Client: The target is a carrier domain-containing protein from Lewinellaceae: MEERILTFIKNDLLDDGQLDLTPEDDVLTTGLVSSLAVFRLIDFLEQTFRVRIPAEEMTIENFISVAAMSNYVRSRQTEQQV

The starting antibody Fv, numbered sequentially along each chain, is: VH: QVQLQQSGPELVRPGASVKMSCKASGYTFTSYSTHWVKQRPGQALEWIGMIYPRAGRTTLNQKFRGKATLNVDKSSNTAYMQLSSLTSEDSAVYYCARARSYPDYWGQGTTLTVSS VL: DIQMTQSPASLSASVGETVTITCRASENFLSLLTWYQQKQGKSPQLLVYNANKLAEGVPSRFSGSGSGTQFSLKINSLQPEDFGGYFCQHRFLDTWTFGGGTKLEVK

The predicted pose of the binder on its target:
């Protein structure tokens, strides 16, 4: 999961795909992912991992890093399979 | 043991420039954004901007564009802020703070006095 | 643009009282609300992050609550060391906005 998210961020959202980005890196509060790009990231997560992300859960804590996004998406997948 | 040590007080004349520093220790400097904040006496805090050392990425409050310039020296774990074209309105205490999702450690502040 | 409203601007209370300070923010989308204590002439000290999570070493008499656009800091059973300044900090993505502050004074 993390590798797919990292690949999307590097190749589709950043203008520098050579940036050495780890799952723990802050991509939001650093401005690496712009405010416009963040909505494309959320759409990618919803489509790729087949989850719905309610607006009230679109928080800095859930989306600050690829590791945070992965943990959040996995929790949504578990809840939605009920 | 996280510390942000800011440079000493500055007394400068109007129209000059000043450069102040914020030396980080006790953490991985390149993993956190460093933010700068202005506080005039008796007033609320005002966000100036931030720099992410790993990428050199900066964001400034529009109010401070043309006033403040942010830089880092990764080899010394030090963030710098330069203020230009100083006026009496720039007299304040300036803080640096590290952050990921929220600011958790602050420097002690640098007092800038701009007087004729 | 995020607008922050903090109230009250000043508050008088006695030791042992419970007080509440409020901040209104325009949204919680990609945002975080944080509470600080600031003594006169000192740098801010973290109290509460993510609206309701107590920072390490902060006494349990402090609590944060709220969601959406309304947030509160509650101090139960005030102690003498609790008098001073308090402010909220809201971040939206990479930008910060500060509340106007509250001065908590002994009655």
């Amino acid at each position: 999961m993390e590798e797919r998210i990292l690949t999307f961020i590097k190749n589709d959202l950043l203008d520098d795909g050579q940036l050495d980005l780890t799952p723990e890196d802050d991509v939001l509060t650093t401005g690496l992912v712009s405010s416009l790009a963040v909505f494309r990231l959320i759409d990618f997560l919803e489509q790729t991992f087949r989850v719905r992300i309610p607006a009230e859960e679109m928080t800095i804590e859930n989306f600050i890093s690829v590791a945070a996004m992965s943990n959040y998406v996995r929790s949504r997948q578990t809840e939605q399979q009920v | 043991q996280v510390q942000l040590q800011q440079s000493g007080p500055e007394l400068v004349r109007p129209g000059a420039s000043v450069k102040m520093s914020c030396k980080a220790s006790g953490y991985t400097f390149t993993s956190y954004s460093t933010h700068w904040v202005k506080q005039r006496p008796g007033q609320a805090l005002e966000w100036i901007g931030m720099i992410y050392p790993r990428a050199g990425r900066t964001t400034l409050n529009q109010k401070f564009r043309g006033k403040a310039t942010l830089n880092v020296d990764k080899s010394s774990n030090t963030a710098y802020m330069q203020l230009s074209s100083l006026t009496s309105e720039d007299s304040a205490v300036y803080y640096c703070a590290r952050a990921r999702s929220y600011p958790d450690y602050w420097g002690q502040g640098t007092t800038l006095t701009v007087s004729s | 643009d995020i607008q922050m409203t903090q109230s009250p601007a000043s508050l008088s209370a006695s030791v042992g009282e419970t007080v509440t300070i409020t901040c209104r923010a325009s949204e919680n989308f990609l945002s975080l609300l944080t509470w600080y204590q600031q003594k006169q002439g000192k740098s801010p000290q973290l109290l509460v992050y993510n609206a309701n999570k107590l920072a390490e070493g902060v006494p349990s008499r402090f609590s944060g609550s709220g969601s959406g656009t309304q947030f509160s800091l509650k101090i139960n059973s005030l102690q003498p060391e609790d008098f001073g300044g308090y402010f909220c900090q809201h971040r939206f993505l990479d930008t910060w906005t500060f509340g106007g502050g509250t001065k908590l004074e002994v009655k």

Consultant: Every structure and binding effect I describe is a model's prediction, not a laboratory measurement.

Client: Light D94 rests against target G31. I'm worried D94Y might wreck binding. Should I be?

Consultant: No, predicted binding is about the same. Tyrosine touches target T29 as well as G31, to no evident benefit, so we keep the starting design.

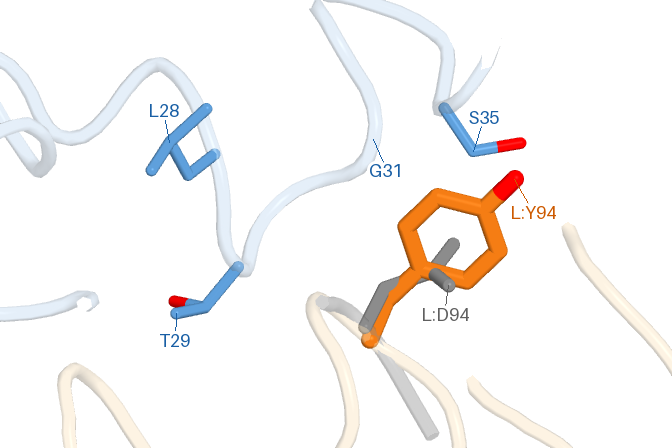
Light D94Y near target T29 and G31, with the old side chain gray, the new one orange and target residues blue. Here and below, any dashes link polar atoms that lie close in one sampled model; some don't hold up in repeat predictions, and the text doesn't count them.

Client: Heavy R100 hydrogen-bonds to the backbone of target E24 and, through its own backbone, to T29. Could R100H boost binding?

Consultant: No, it likely reduces binding. The model cannot place this variant reliably. Histidine is shorter and mostly uncharged, probably a poor substitute beside the target's acidic E24, D25 and D26.

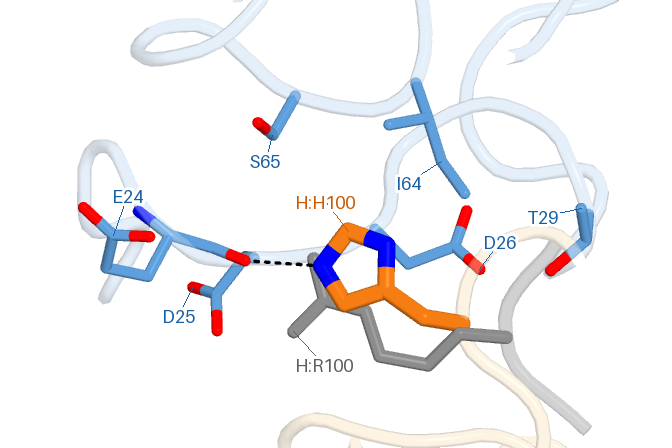
Heavy R100H with target E24, D26 and T29.

Client: Heavy Y52 lies against target T30 and L32. Judge the Y52R variant: does binding drop?

Consultant: Yes, it drops sharply in the prediction, with no dependable pose. A flexible, charged side chain presumably cannot replace a flat ring against those nonpolar surfaces.

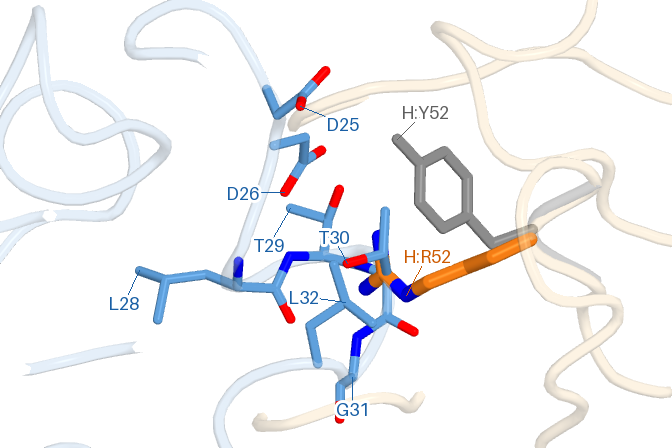
Heavy Y52R laid onto the earlier pose, near target T30 and L32.

Client: Light L30 packs against target V38, M58 and T59, and shares a backbone hydrogen bond with M58. Should I worry about L30Q?

Consultant: Yes, binding is predicted to be far worse, and the docking becomes uncertain. Glutamine probably brings a polar amide into a greasy patch that poorly compensates it for losing water.

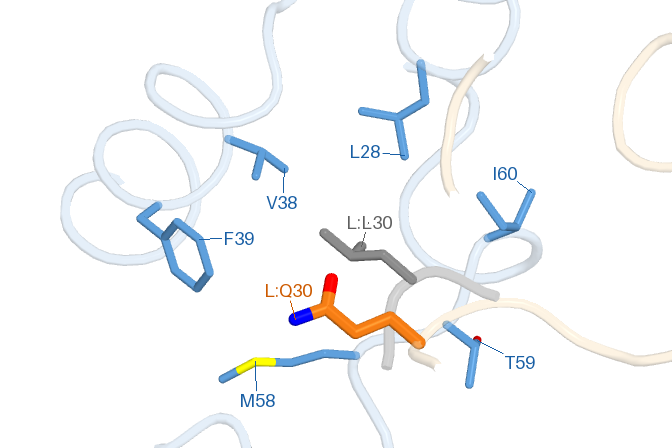
Light L30Q laid onto the earlier pose, near target V38, M58 and T59.

Client: Back to heavy R100 and its bonds to target E24 and T29. Could R100Q strengthen binding?

Consultant: No, it likely weakens it, and no convincing pose emerges. Glutamine can donate hydrogen bonds, so arginine's reach or charge may be what counts.

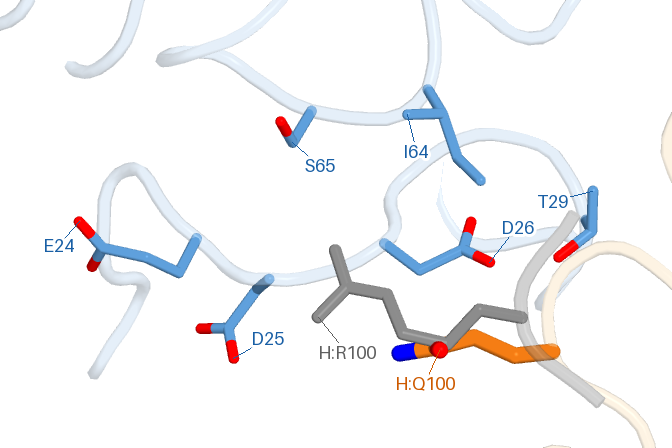
Heavy R100Q with target E24, D26 and T29.

Client: Heavy S33 only grazes target T29 and T30, and light S31 grazes target I60. Does binding drop with heavy S33F + light S31N?

Consultant: Yes, modelled binding drops steeply, leaving no trustworthy arrangement. Phenylalanine may crowd the target's loop, but I cannot separate the two swaps.

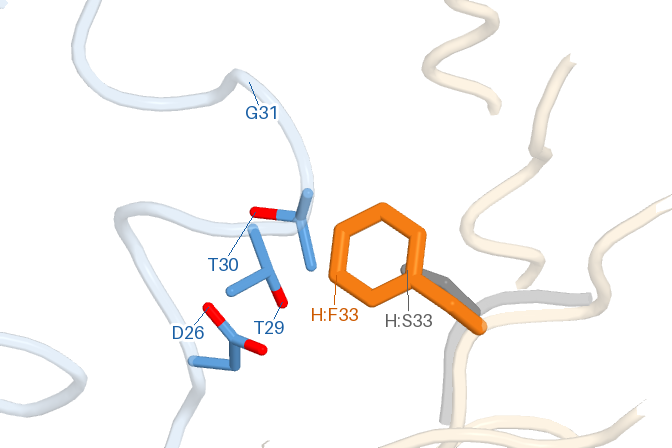
Heavy S33F laid onto the earlier pose, near target T29 and T30.

Client: Light F29 leans on target F39 and M58, while heavy S33 skims target T29 and T30. Might heavy S33D + light F29T wreck binding?

Consultant: Yes, it is predicted to worsen greatly, again without a reliable pose. Aspartate adds negative charge near an acidic loop, and threonine gives up an aromatic ring. Either or both could be responsible.

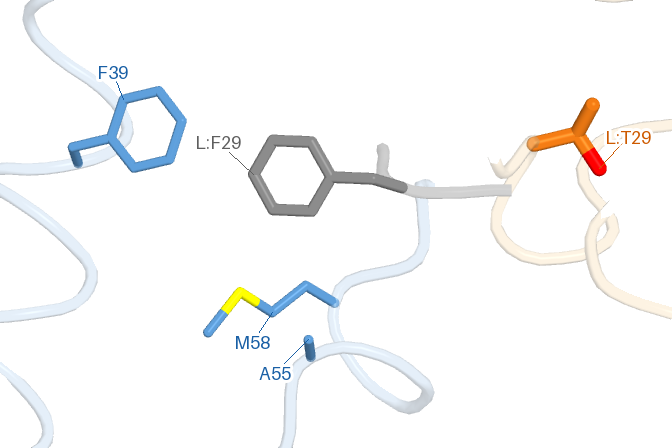
Light F29T laid onto the earlier pose, near target F39 and M58.

Client: Heavy M50 sits against target T30. Could M50S boost affinity?

Consultant: No, it likely lowers it, and the placement is uncertain. Serine is probably too short to cover the threonine. The starting sequence remains the working design.

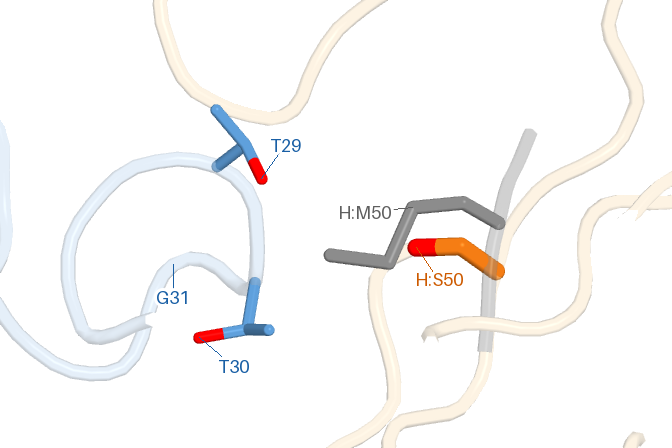
Heavy M50S beside target T30.

Client: Light L93 contacts target S35. Judge L93F: does binding drop?

Consultant: No, predicted binding climbs. Phenylalanine touches target L28, V33, S34, S35 and V38, and heavy R100 gains contact with target D26. The broader ring seems to fill space that leucine leaves open. L93F enters the working design.

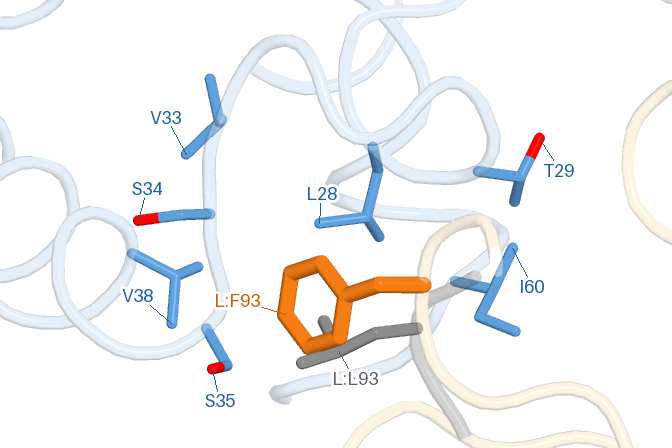
Light L93F among target L28, V33, S34, S35 and V38.

Client: Light L30 now touches target L28, V38 and T59. Should I be worried about L30F?

Consultant: Yes, binding is predicted to worsen. The ring additionally reaches target I42, M58 and F63, and light R91 meets target I60, but light F29 loses target M58. Extra contacts need not mean a better fit, and the bulk may disturb neighboring packing. Leucine stays.

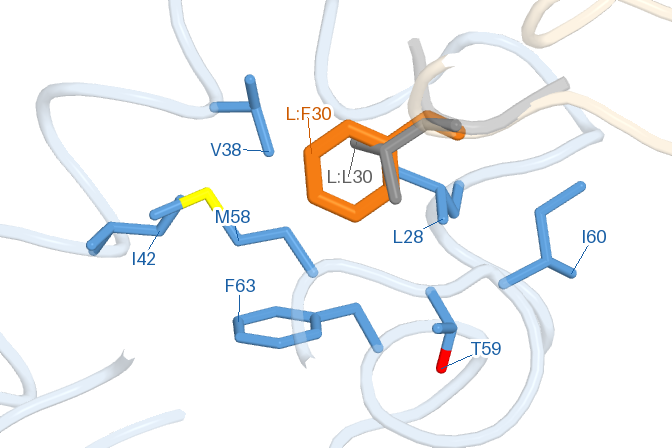
Light L30F among target V38, I42, M58 and F63.

Client: Heavy R57 hydrogen-bonds to the backbone of target T30 and G31, and packs against G31 and L32. Could R57K boost binding?

Consultant: Yes, it likely does. Lysine keeps only the T30 bond, while heavy R54 gains a salt bridge to target D20. The slimmer side chain may let the heavy loop settle better, though its own contacts don't explain the gain. R57K joins the working design.

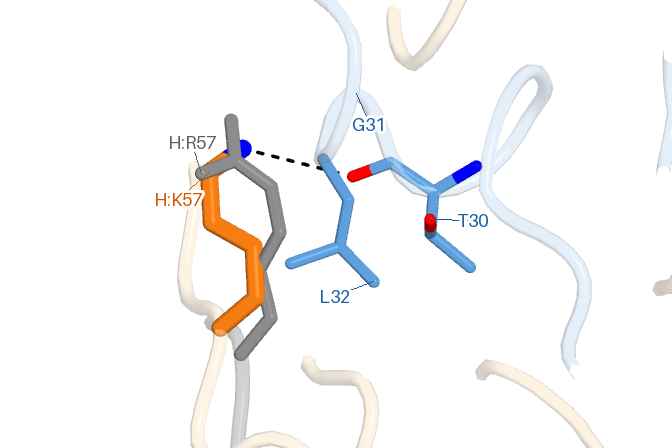
Heavy R57K near target T30, G31 and L32.

Client: Light F29 covers target V38, F39 and M58. Does binding drop with F29K?

Consultant: No, it holds roughly steady in the model. Lysine merely brushes target A55, and heavy R54 loses its bridge to target D20. The ring's packing appears dispensable here, but with nothing gained we keep F29.

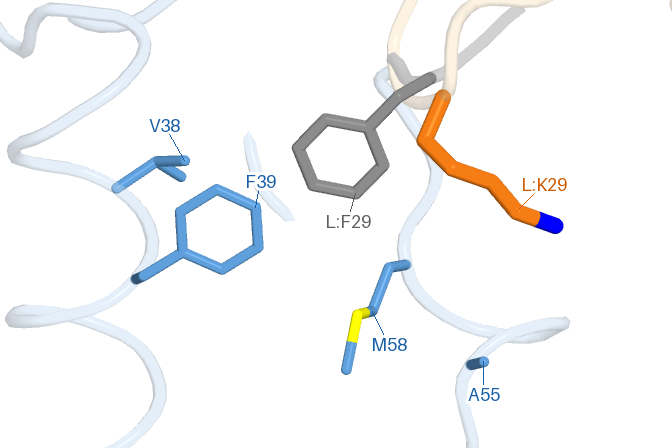
Light F29K with target F39, A55 and M58.

Client: Heavy R100 bonds to target E24 and T29 and rests on D26. I'm worried about R100G. Should I be?

Consultant: Yes, the predicted loss is large. Glycine retains only the backbone bond to target T29. Despite small gains elsewhere, heavy Y52, R54 and A55 lose interactions with target D25, D20 and L32, respectively. Arginine's side chain seems to anchor the wider interface.

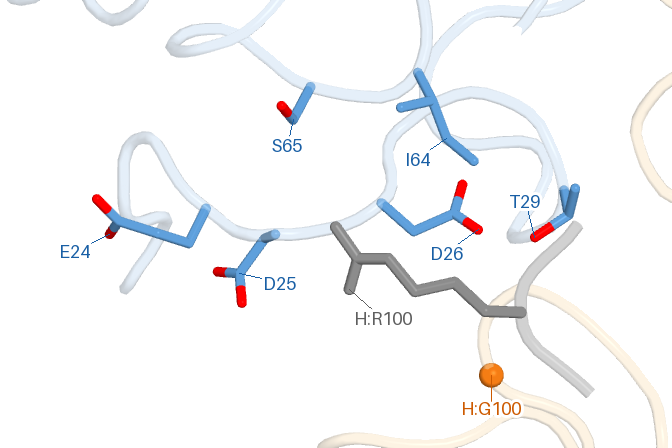
Heavy R100G with target E24, D26 and T29.

Client: Heavy Y52 hydrogen-bonds to target D25 and packs against T30 and L32. Light D94 touches target T30 and G31. Could heavy Y52G + light D94P improve binding?

Consultant: No, it likely reduces it severely, and the model finds no clear pose. Glycine removes the ring and its hydroxyl, while proline may distort the light loop. Their shares are unknown.

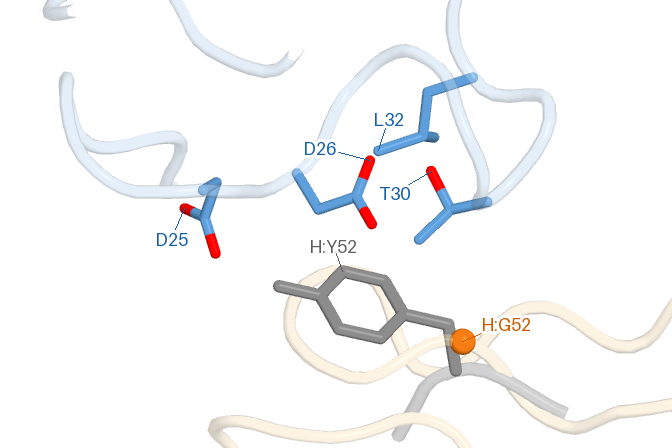
Heavy Y52G laid onto the earlier pose, near target D25, T30 and L32.

Client: Take heavy Y52 and R100 together, bonded to target D25 and E24 respectively. Does binding drop with Y52F + R100L?

Consultant: Yes, computed binding falls a long way. Phenylalanine packs against target D25, T30 and L32 but cannot hydrogen-bond, and leucine keeps only the backbone bond to target T29. Heavy R54 also loses its bridge to target D20. Lost polar interactions probably matter, though the hydroxyl's own worth isn't isolated.

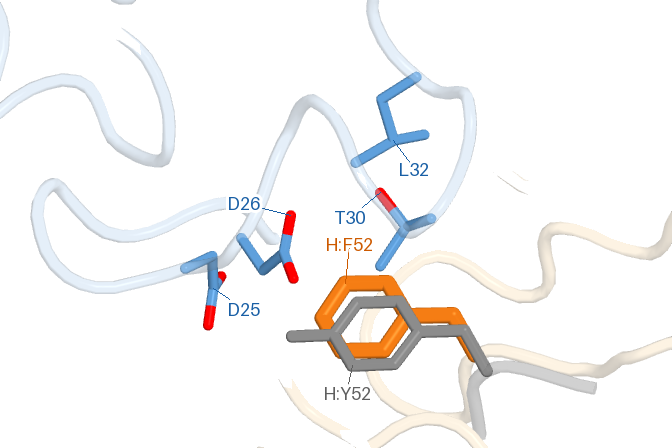
Heavy Y52F with target D25, T30 and L32.

Client: Heavy Y52 meets target D25, T30 and L32, and light L30 meets target L28, V38 and T59. Might heavy Y52N + light L30Y wreck binding?

Consultant: Yes, predicted binding is much worse, with no credible docking. Both could contribute, since asparagine lacks the ring and tyrosine is bulkier than even the phenylalanine tried at light position 30.

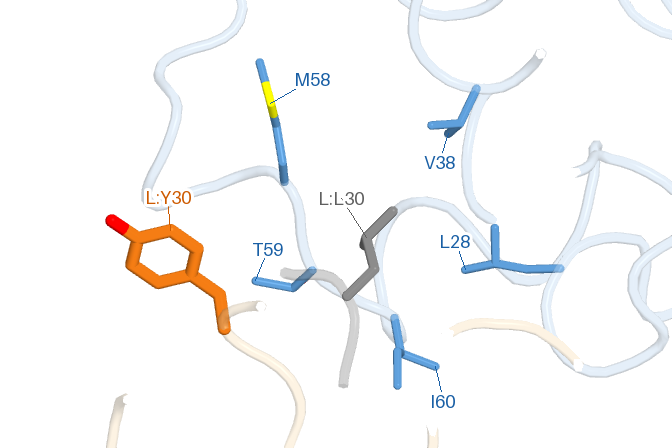
Light L30Y laid onto the earlier pose, near target L28, V38 and T59.

Client: Light L32 presses on target I60, and light R91 on target T29. Could L32A + R91N boost binding?

Consultant: Yes, it likely does. Alanine just skims target I60, and asparagine skims T29 and I60. Meanwhile, heavy R54 and K57 gain hydrogen bonds to the backbone of target D20 and G31, respectively. Less bulk may let the target seat better, though neither swap can be credited alone. Both are kept.

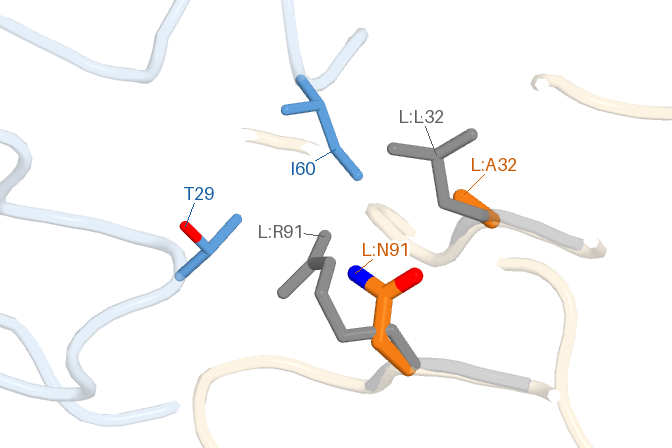
Light L32A + R91N near target T29 and I60.

Client: Which design is best overall?

Consultant: The one with heavy R57K and light L32A + R91N + L93F. It has a confidently modelled interface and is predicted to bind far better than the start: VH: QVQLQQSGPELVRPGASVKMSCKASGYTFTSYSTHWVKQRPGQALEWIGMIYPRAGKTTLNQKFRGKATLNVDKSSNTAYMQLSSLTSEDSAVYYCARARSYPDYWGQGTTLTVSS VL: DIQMTQSPASLSASVGETVTITCRASENFLSALTWYQQKQGKSPQLLVYNANKLAEGVPSRFSGSGSGTQFSLKINSLQPEDFGGYFCQHNFFDTWTFGGGTKLEVK

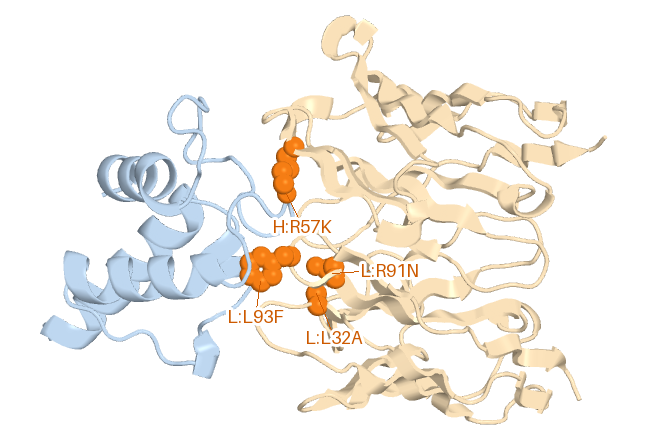
The final complex, with the target pale blue, the binder pale orange and changed side chains as orange spheres.

Client: So what does this target want from a binder?

Consultant: Along the target's loop from D20 to L32, the predictions favor hydrogen-bond donors and positive charge, backed by packing. Heavy R100 reaches target E24 and D26, heavy R54 pairs with target D25, and lysine at heavy 57 binds the backbone of target T30 and G31. Heavy Y52 lays its ring on target T30 and L32 and bonds to D25, while heavy M50 also covers target T30.

Around target L28 and V38, they favor hydrophobic side chains of fitting size: leucine at light 30 and phenylalanine at light 93. Near target T29 and I60, they prefer the smaller pair, light A32 and N91. Light 29 tolerates lysine, and light 94 tyrosine.

Avoid replacing heavy R100 or Y52, shrinking heavy M50, or making light L30 polar or aromatic. Treat larger or acidic residues at heavy S33 cautiously, though that evidence comes only from paired swaps.